# Designing a minibinder against a Shewanella DUF4303 protein

The target is a DUF4303 domain-containing protein from Shewanella.

Target sequence: MTLDYALMARIKAEILRFTTVEVEQFLFAHPDKTFYAFAFDTHAEYAELNLCFNTEVDFQQRLAYYQSGEFAASYQSPEAIQELKFNTGDWEYQCFSTCYLLSEDELQVIQQSLPEDDFSEWEEIARQIRAVFTECLVQFTQTEVYQAIPKTDGFMAFSIDHDEDVADMLAARCL

Starting binder sequence: MTIEERFLRDKAEFERRMAARGDVSKKEYYFSAMDFYRSWWHRIGNLRRLRRAFLEEVRERLR

Every complex described here is a computed model, and every binding outcome is a prediction drawn from such models, not a measurement.

## The loop and helices 2 and 3

Round 1 applies p.Gly45Arg to the starting design, our first reference, and the result is expected to be a much stronger binder. In the binder's loop between helices 2 and 3, Gly45 only grazes target Asn87 and Gly89. Arginine hydrogen-bonds to target Gln94 and rests against Cys95, so it probably helps by reaching surface that glycine cannot. This design becomes the reference.

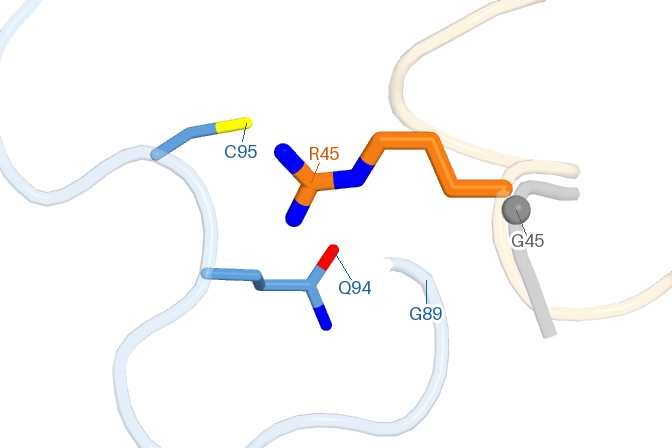
Close-up of p.Gly45Arg, with the old residue in gray, the new side chain in orange, and target Gly89, Gln94 and Cys95 in blue. Each close-up shows one of several predicted models, with close polar atoms joined by dashes; the text follows the consensus of the predictions, so the two can differ.

In round 2, p.Arg59Phe on helix 3 gives what is expected to be a weaker binder. Arg59 forms a salt bridge with target Asp163 and a hydrogen bond to its backbone. Phenylalanine can make neither and merely brushes target Phe119 and Asp163, which appears to be poor compensation. Arg59 stays.

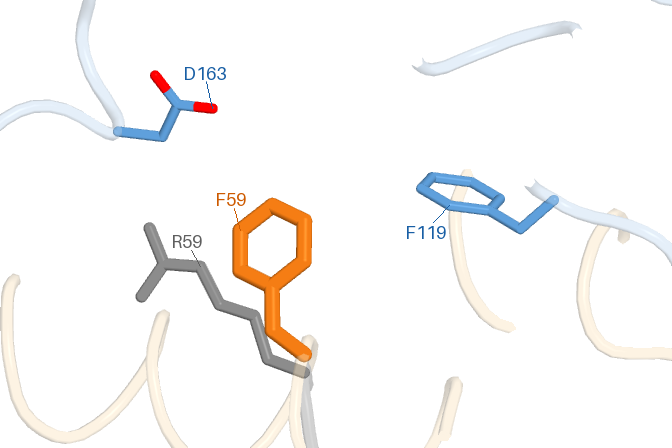
The change p.Arg59Phe beside target Phe119 and Asp163.

Round 3 tries p.Tyr37Glu on helix 2, and a stronger binder is expected. Tyrosine lies against target His162, whereas glutamate hydrogen-bonds to both His43 and His162, plausibly because its two oxygens can bridge the rings. Binder Arg48 also trades a salt bridge with target Glu83 for one with Asp41. Glu37 is carried forward.

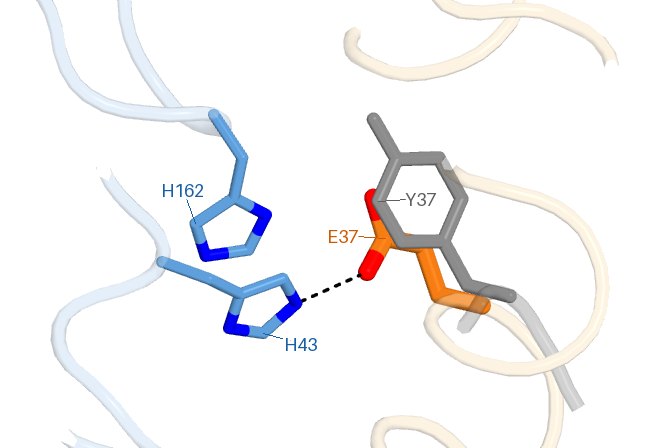
The change p.Tyr37Glu with target His43 and His162.

Round 4 combines p.Arg45Glu in the loop with p.Arg48Ile on helix 3, and this design is expected to bind far more weakly. In the reference, both arginines form salt bridges with target Asp41, and Arg48 also hydrogen-bonds to target Asn87, Thr88 and the backbone of Asp161 and Glu164. The replacements make only glancing contacts, and the binder shifts on the target. Losing positive charge at an acidic surface is a likely cause, though neither change can be blamed alone. Both are dropped.

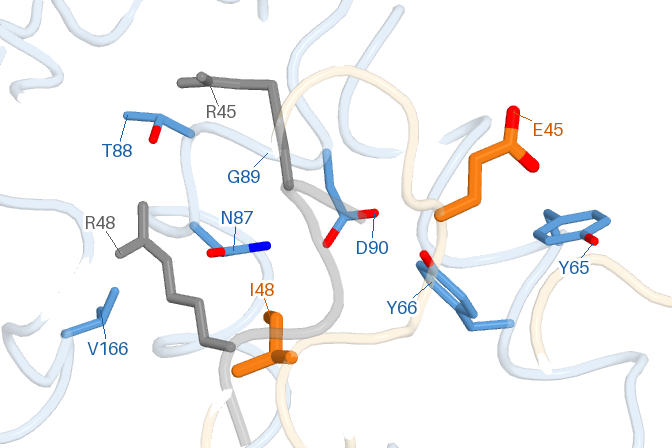
The changes p.Arg45Glu and p.Arg48Ile near target Tyr65, Tyr66, Asn87 and Asp90.

With p.Leu55Gln on helix 3, round 5 is expected to yield a much weaker binder. Leucine sits against target His162 and Asp163. Glutamine hydrogen-bonds to the side chain and backbone of His162, but binder Arg48 loses its bonds to target Asp41 and Asn87. The new hydrogen bonds may come at the expense of a more valuable network, and Leu55 is retained.

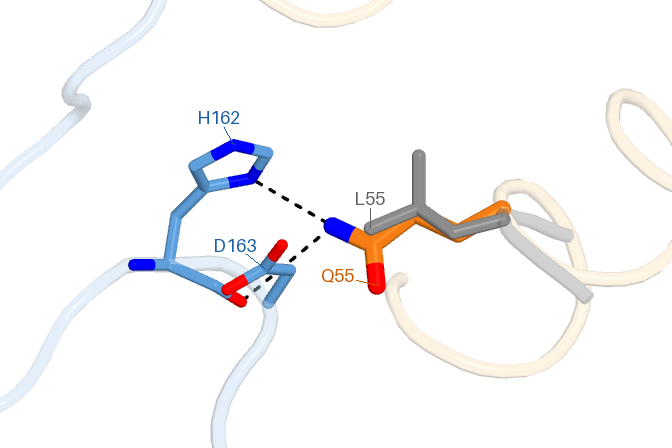
The change p.Leu55Gln beside target His162 and Asp163.

Round 6 places p.Leu62Phe near the end of helix 3, and the expectation is a weaker binder. Leucine hardly reaches target Phe119, while phenylalanine settles against it. The contacts do not explain this result. The reference keeps Leu62.

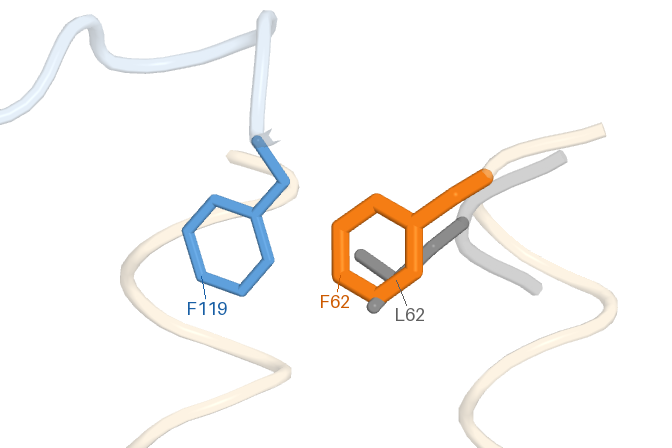
The change p.Leu62Phe next to target Phe119.

Round 7 pairs p.Met34Val on helix 2 with p.Arg45Tyr in the loop, and much weaker binding is expected. Valine keeps methionine's contact with target Glu45 but not with Tyr46. Tyr45 finds no lasting partner, giving up arginine's contacts with target Asp41, Gln94 and Cys95. The loss in the loop looks larger, but this round cannot separate the changes. Neither is kept.

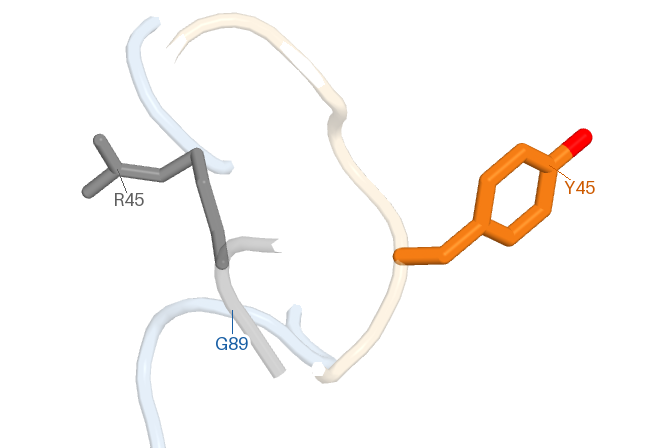
The change p.Arg45Tyr near target Gly89, with the old binder superimposed on the new pose.

Round 8 makes p.Arg48His alone, and the variant is expected to be a far weaker binder. Arginine's salt bridge, hydrogen bonds and contact with target Ile160 give way to a faint touch on Asn87. Binder Arg45 also loses its bridge to target Asp41. Histidine, shorter and mostly neutral, seems unable to span this site, so Arg48 remains.

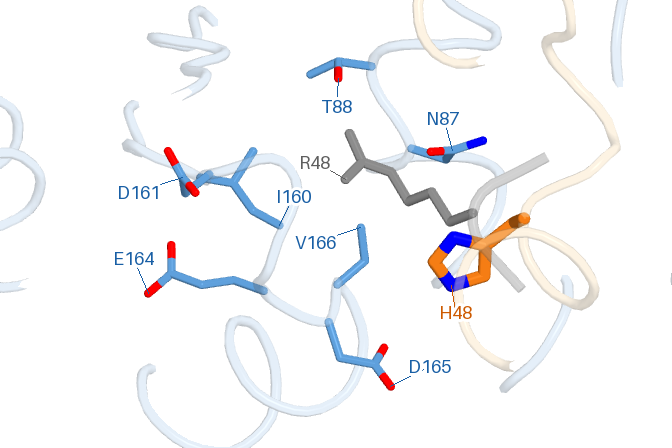
The change p.Arg48His among target Asn87, Thr88, Ile160, Asp161 and Glu164.

In round 9, p.Glu37Gln on helix 2 is expected to make the binder much weaker. Glutamine keeps the hydrogen bond to target His43 but loses the one to His162, and several contacts of the binder's loop disappear. Because the two side chains are nearly the same size, the comparison suggests that the charged carboxylate is what matters. The reference is unchanged.

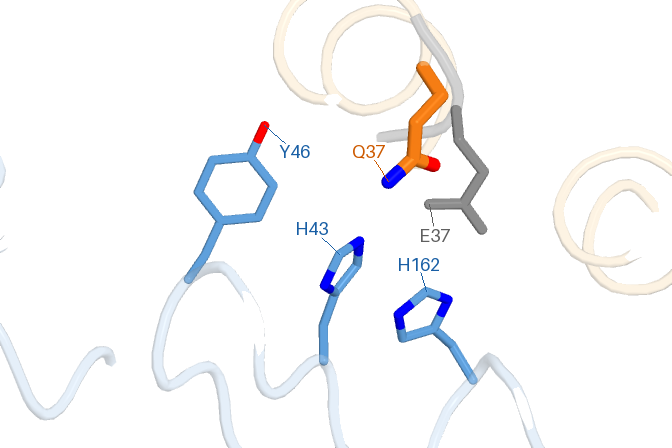
The change p.Glu37Gln with target His43, Tyr46 and His162.

Round 10 tests p.Arg48Tyr on helix 3, and a much weaker binder is expected. Tyrosine finds different partners, hydrogen-bonding to target Asp165 and the backbone of Val166, but arginine's network is gone and binder Arg45 lets go of target Asp41 and Gln94. Together with isoleucine and histidine, this suggests that position 48 needs a long, positive side chain with several hydrogen-bond donors. The change is discarded.

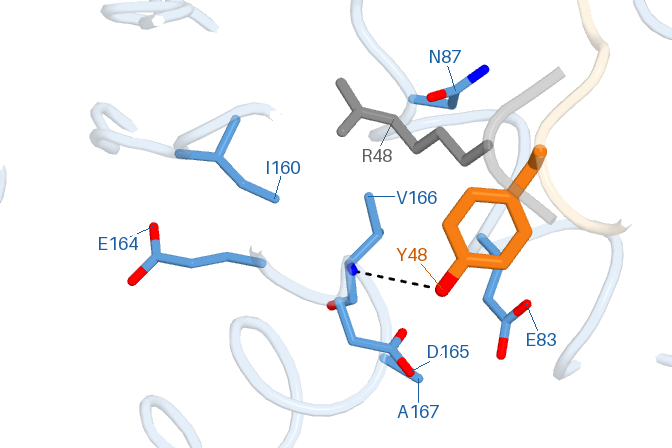
The change p.Arg48Tyr near target Asn87, Ile160, Asp165 and Val166.

## The face of helix 2 and the adjoining loop

Round 11 introduces p.Arg38Tyr on helix 2, and the design is expected to be a stronger binder. Arg38 forms a salt bridge with target Glu48 in the starting design, but in the reference it only leans on Tyr46. Tyrosine fits against target His43, Tyr46 and Glu48 and hydrogen-bonds to Glu48 and Tyr100. A ring tipped with a hydroxyl seems to suit this partly aromatic, partly polar patch. Tyr38 joins the reference.

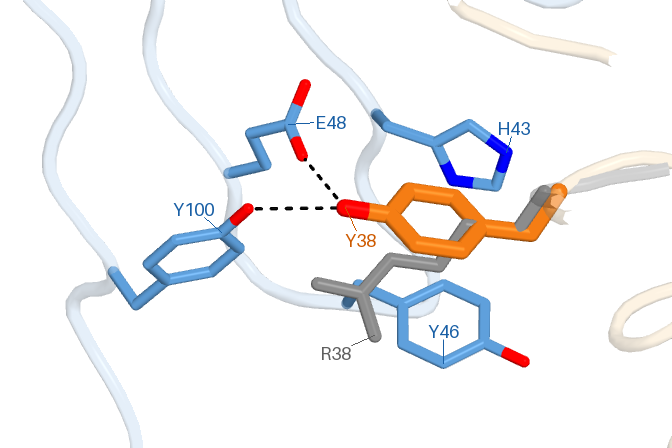
The change p.Arg38Tyr with target His43, Tyr46, Glu48 and Tyr100.

After p.Tyr30Phe on helix 2 in round 12, binding is expected to stay about the same. Phenylalanine loses tyrosine's hydrogen bonds to target Glu45 and Trp122 but still lies against Glu45, Phe119 and Trp122. The ring therefore appears to matter more here than the hydroxyl. The reference keeps Tyr30.

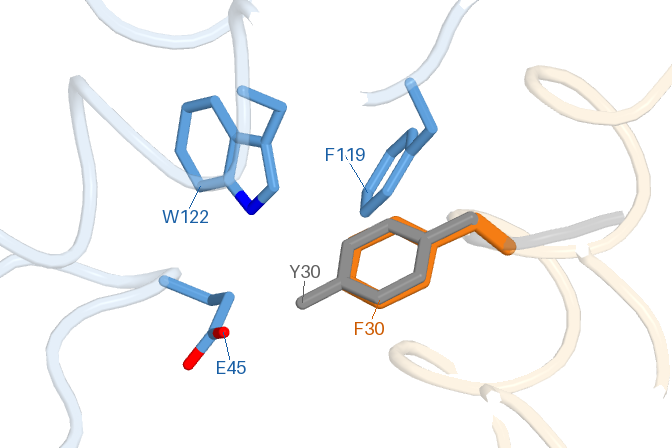
The change p.Tyr30Phe beside target Glu45, Phe119 and Trp122.

Round 13 makes p.Asn46Asp in the loop, which is expected to give a weaker binder. Asparagine hydrogen-bonds to target Tyr66, bonds through its own backbone to Asn87, and rests on Gly89 and Asp90. Aspartate instead forms a salt bridge with target Arg62 but brings its negative charge close to Asp90. Repulsion and lost contacts probably outweigh the new bridge, and Asn46 stays.

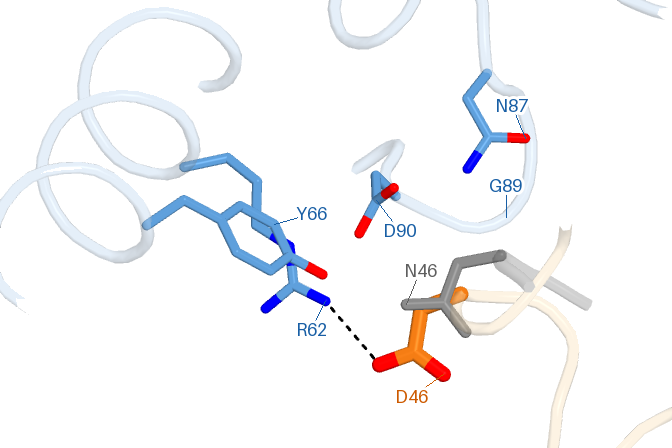
The change p.Asn46Asp among target Arg62, Tyr66, Asn87, Gly89 and Asp90.

In round 14, p.Glu37Leu and p.Tyr38Leu come together on helix 2, and the expected result is a far weaker binder. Leu37 has no stable contact where glutamate bridges the two target histidines. Leu38 touches only target Tyr46, without tyrosine's hydrogen bonds to Glu48 and Tyr100. Purely hydrophobic side chains seem ill suited to these polar partners, although each change's share is unknown. Both are set aside.

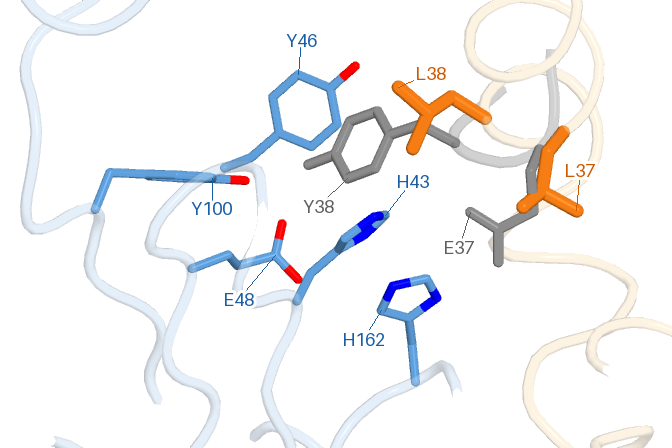
The changes p.Glu37Leu and p.Tyr38Leu with target His43, Tyr46, Glu48, Tyr100 and His162.

Round 15 combines p.Phe31Arg and p.Met34Val on helix 2, and this design is expected to be a stronger binder. Phe31 contacts target Gln111, Leu114 and Trp122, while arginine keeps only Gln111. Valine, like methionine, sits against target Glu45. Nearby, binder Ser25 gains a hydrogen bond to the backbone of target Glu116, binder Lys27 meets target Pro115, and binder Tyr30 meets target Glu123, though a few other contacts lapse. Better seating of the helix or added positive charge near an acidic target may help, but neither change is tested alone. Both enter the reference.

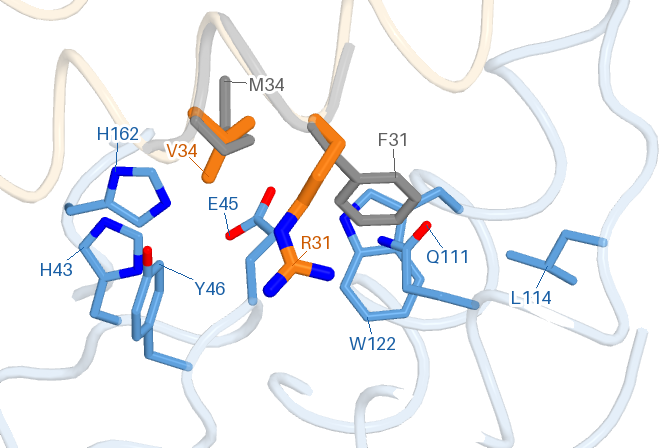
The changes p.Phe31Arg and p.Met34Val near target Glu45, Tyr46, Gln111, Leu114 and Trp122.

Round 16 tries p.Tyr38Asp on helix 2, and much weaker binding is expected. Aspartate still touches target His43 and Tyr46, but it loses the hydrogen bonds to Glu48 and Tyr100 and puts a negative charge beside Glu48. A favorable pairing has probably become a repulsive one. Tyr38 is retained.

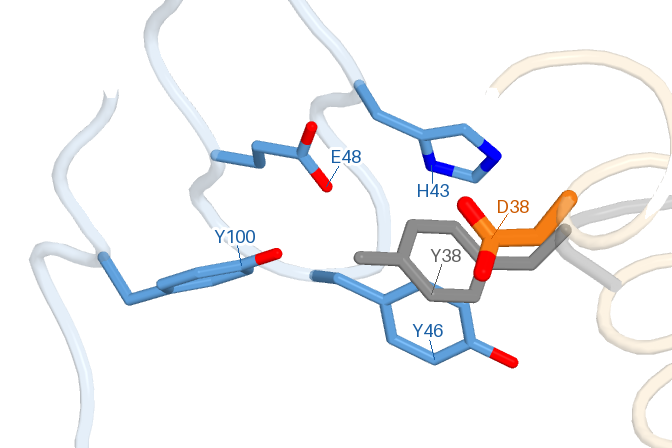
The change p.Tyr38Asp with target His43, Tyr46, Glu48 and Tyr100.

Round 17 repeats p.Asn46Asp on the current reference, where it is expected to produce a much weaker binder. Asparagine's contacts with target Asn87, Gly89 and Asp90 vanish, and this time aspartate gains no steady partner. Binder Arg45 and Arg48 also lose hydrogen bonds to target Gln94 and Thr88, respectively. This wider disruption may explain why the penalty exceeds that of round 13. Asn46 stays.

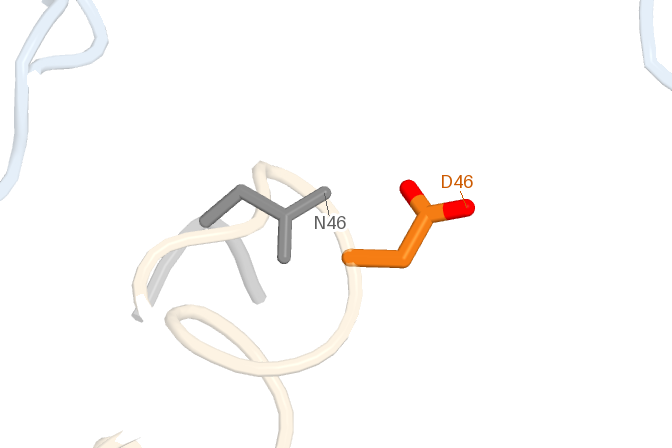
The change p.Asn46Asp, with the old binder superimposed on the new pose.

## The interface as a whole

The best design is the one from round 15, carrying p.Phe31Arg, p.Met34Val, p.Tyr37Glu, p.Arg38Tyr and p.Gly45Arg. It is expected to be a much stronger binder than the starting design, and its interface is predicted with confidence.

Final binder sequence: MTIEERFLRDKAEFERRMAARGDVSKKEYYRSAVDFEYSWWHRIRNLRRLRRAFLEEVRERLR

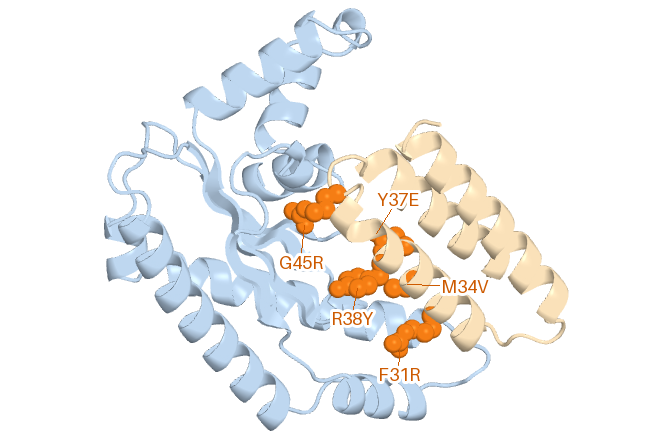
The whole final complex, with the target in pale blue, the binder in pale orange and the side chains that differ from the start as orange spheres.

The predictions favor arginine at binder positions 45 and 48, where long, positive side chains reach target Asp41 and several hydrogen-bond partners. They also favor arginine at 59, facing target Asp163, and neutral asparagine over aspartate at 46. On helix 2, they favor a carboxylate at 37 to bridge target His43 and His162, and tyrosine at 38 to lie against target Tyr46 while bonding to Glu48 and Tyr100.

Toward the start of that helix, binder residues 25 to 27 hold the target loop around Glu116 in the models, although no round changes them. Tyrosine and phenylalanine serve about equally at binder position 30, and Arg31 and Val34 are supported only as a pair.

The predictions disfavor aspartate at binder positions 38 and 46, both near target acids, as well as removing the charge at 37, 45, 48 or 59. They also prefer leucine to glutamine at 55 and to phenylalanine at 62, even though those replacements add a hydrogen bond or closer packing. Against this target, a new contact needs to be weighed against the existing ones it disturbs.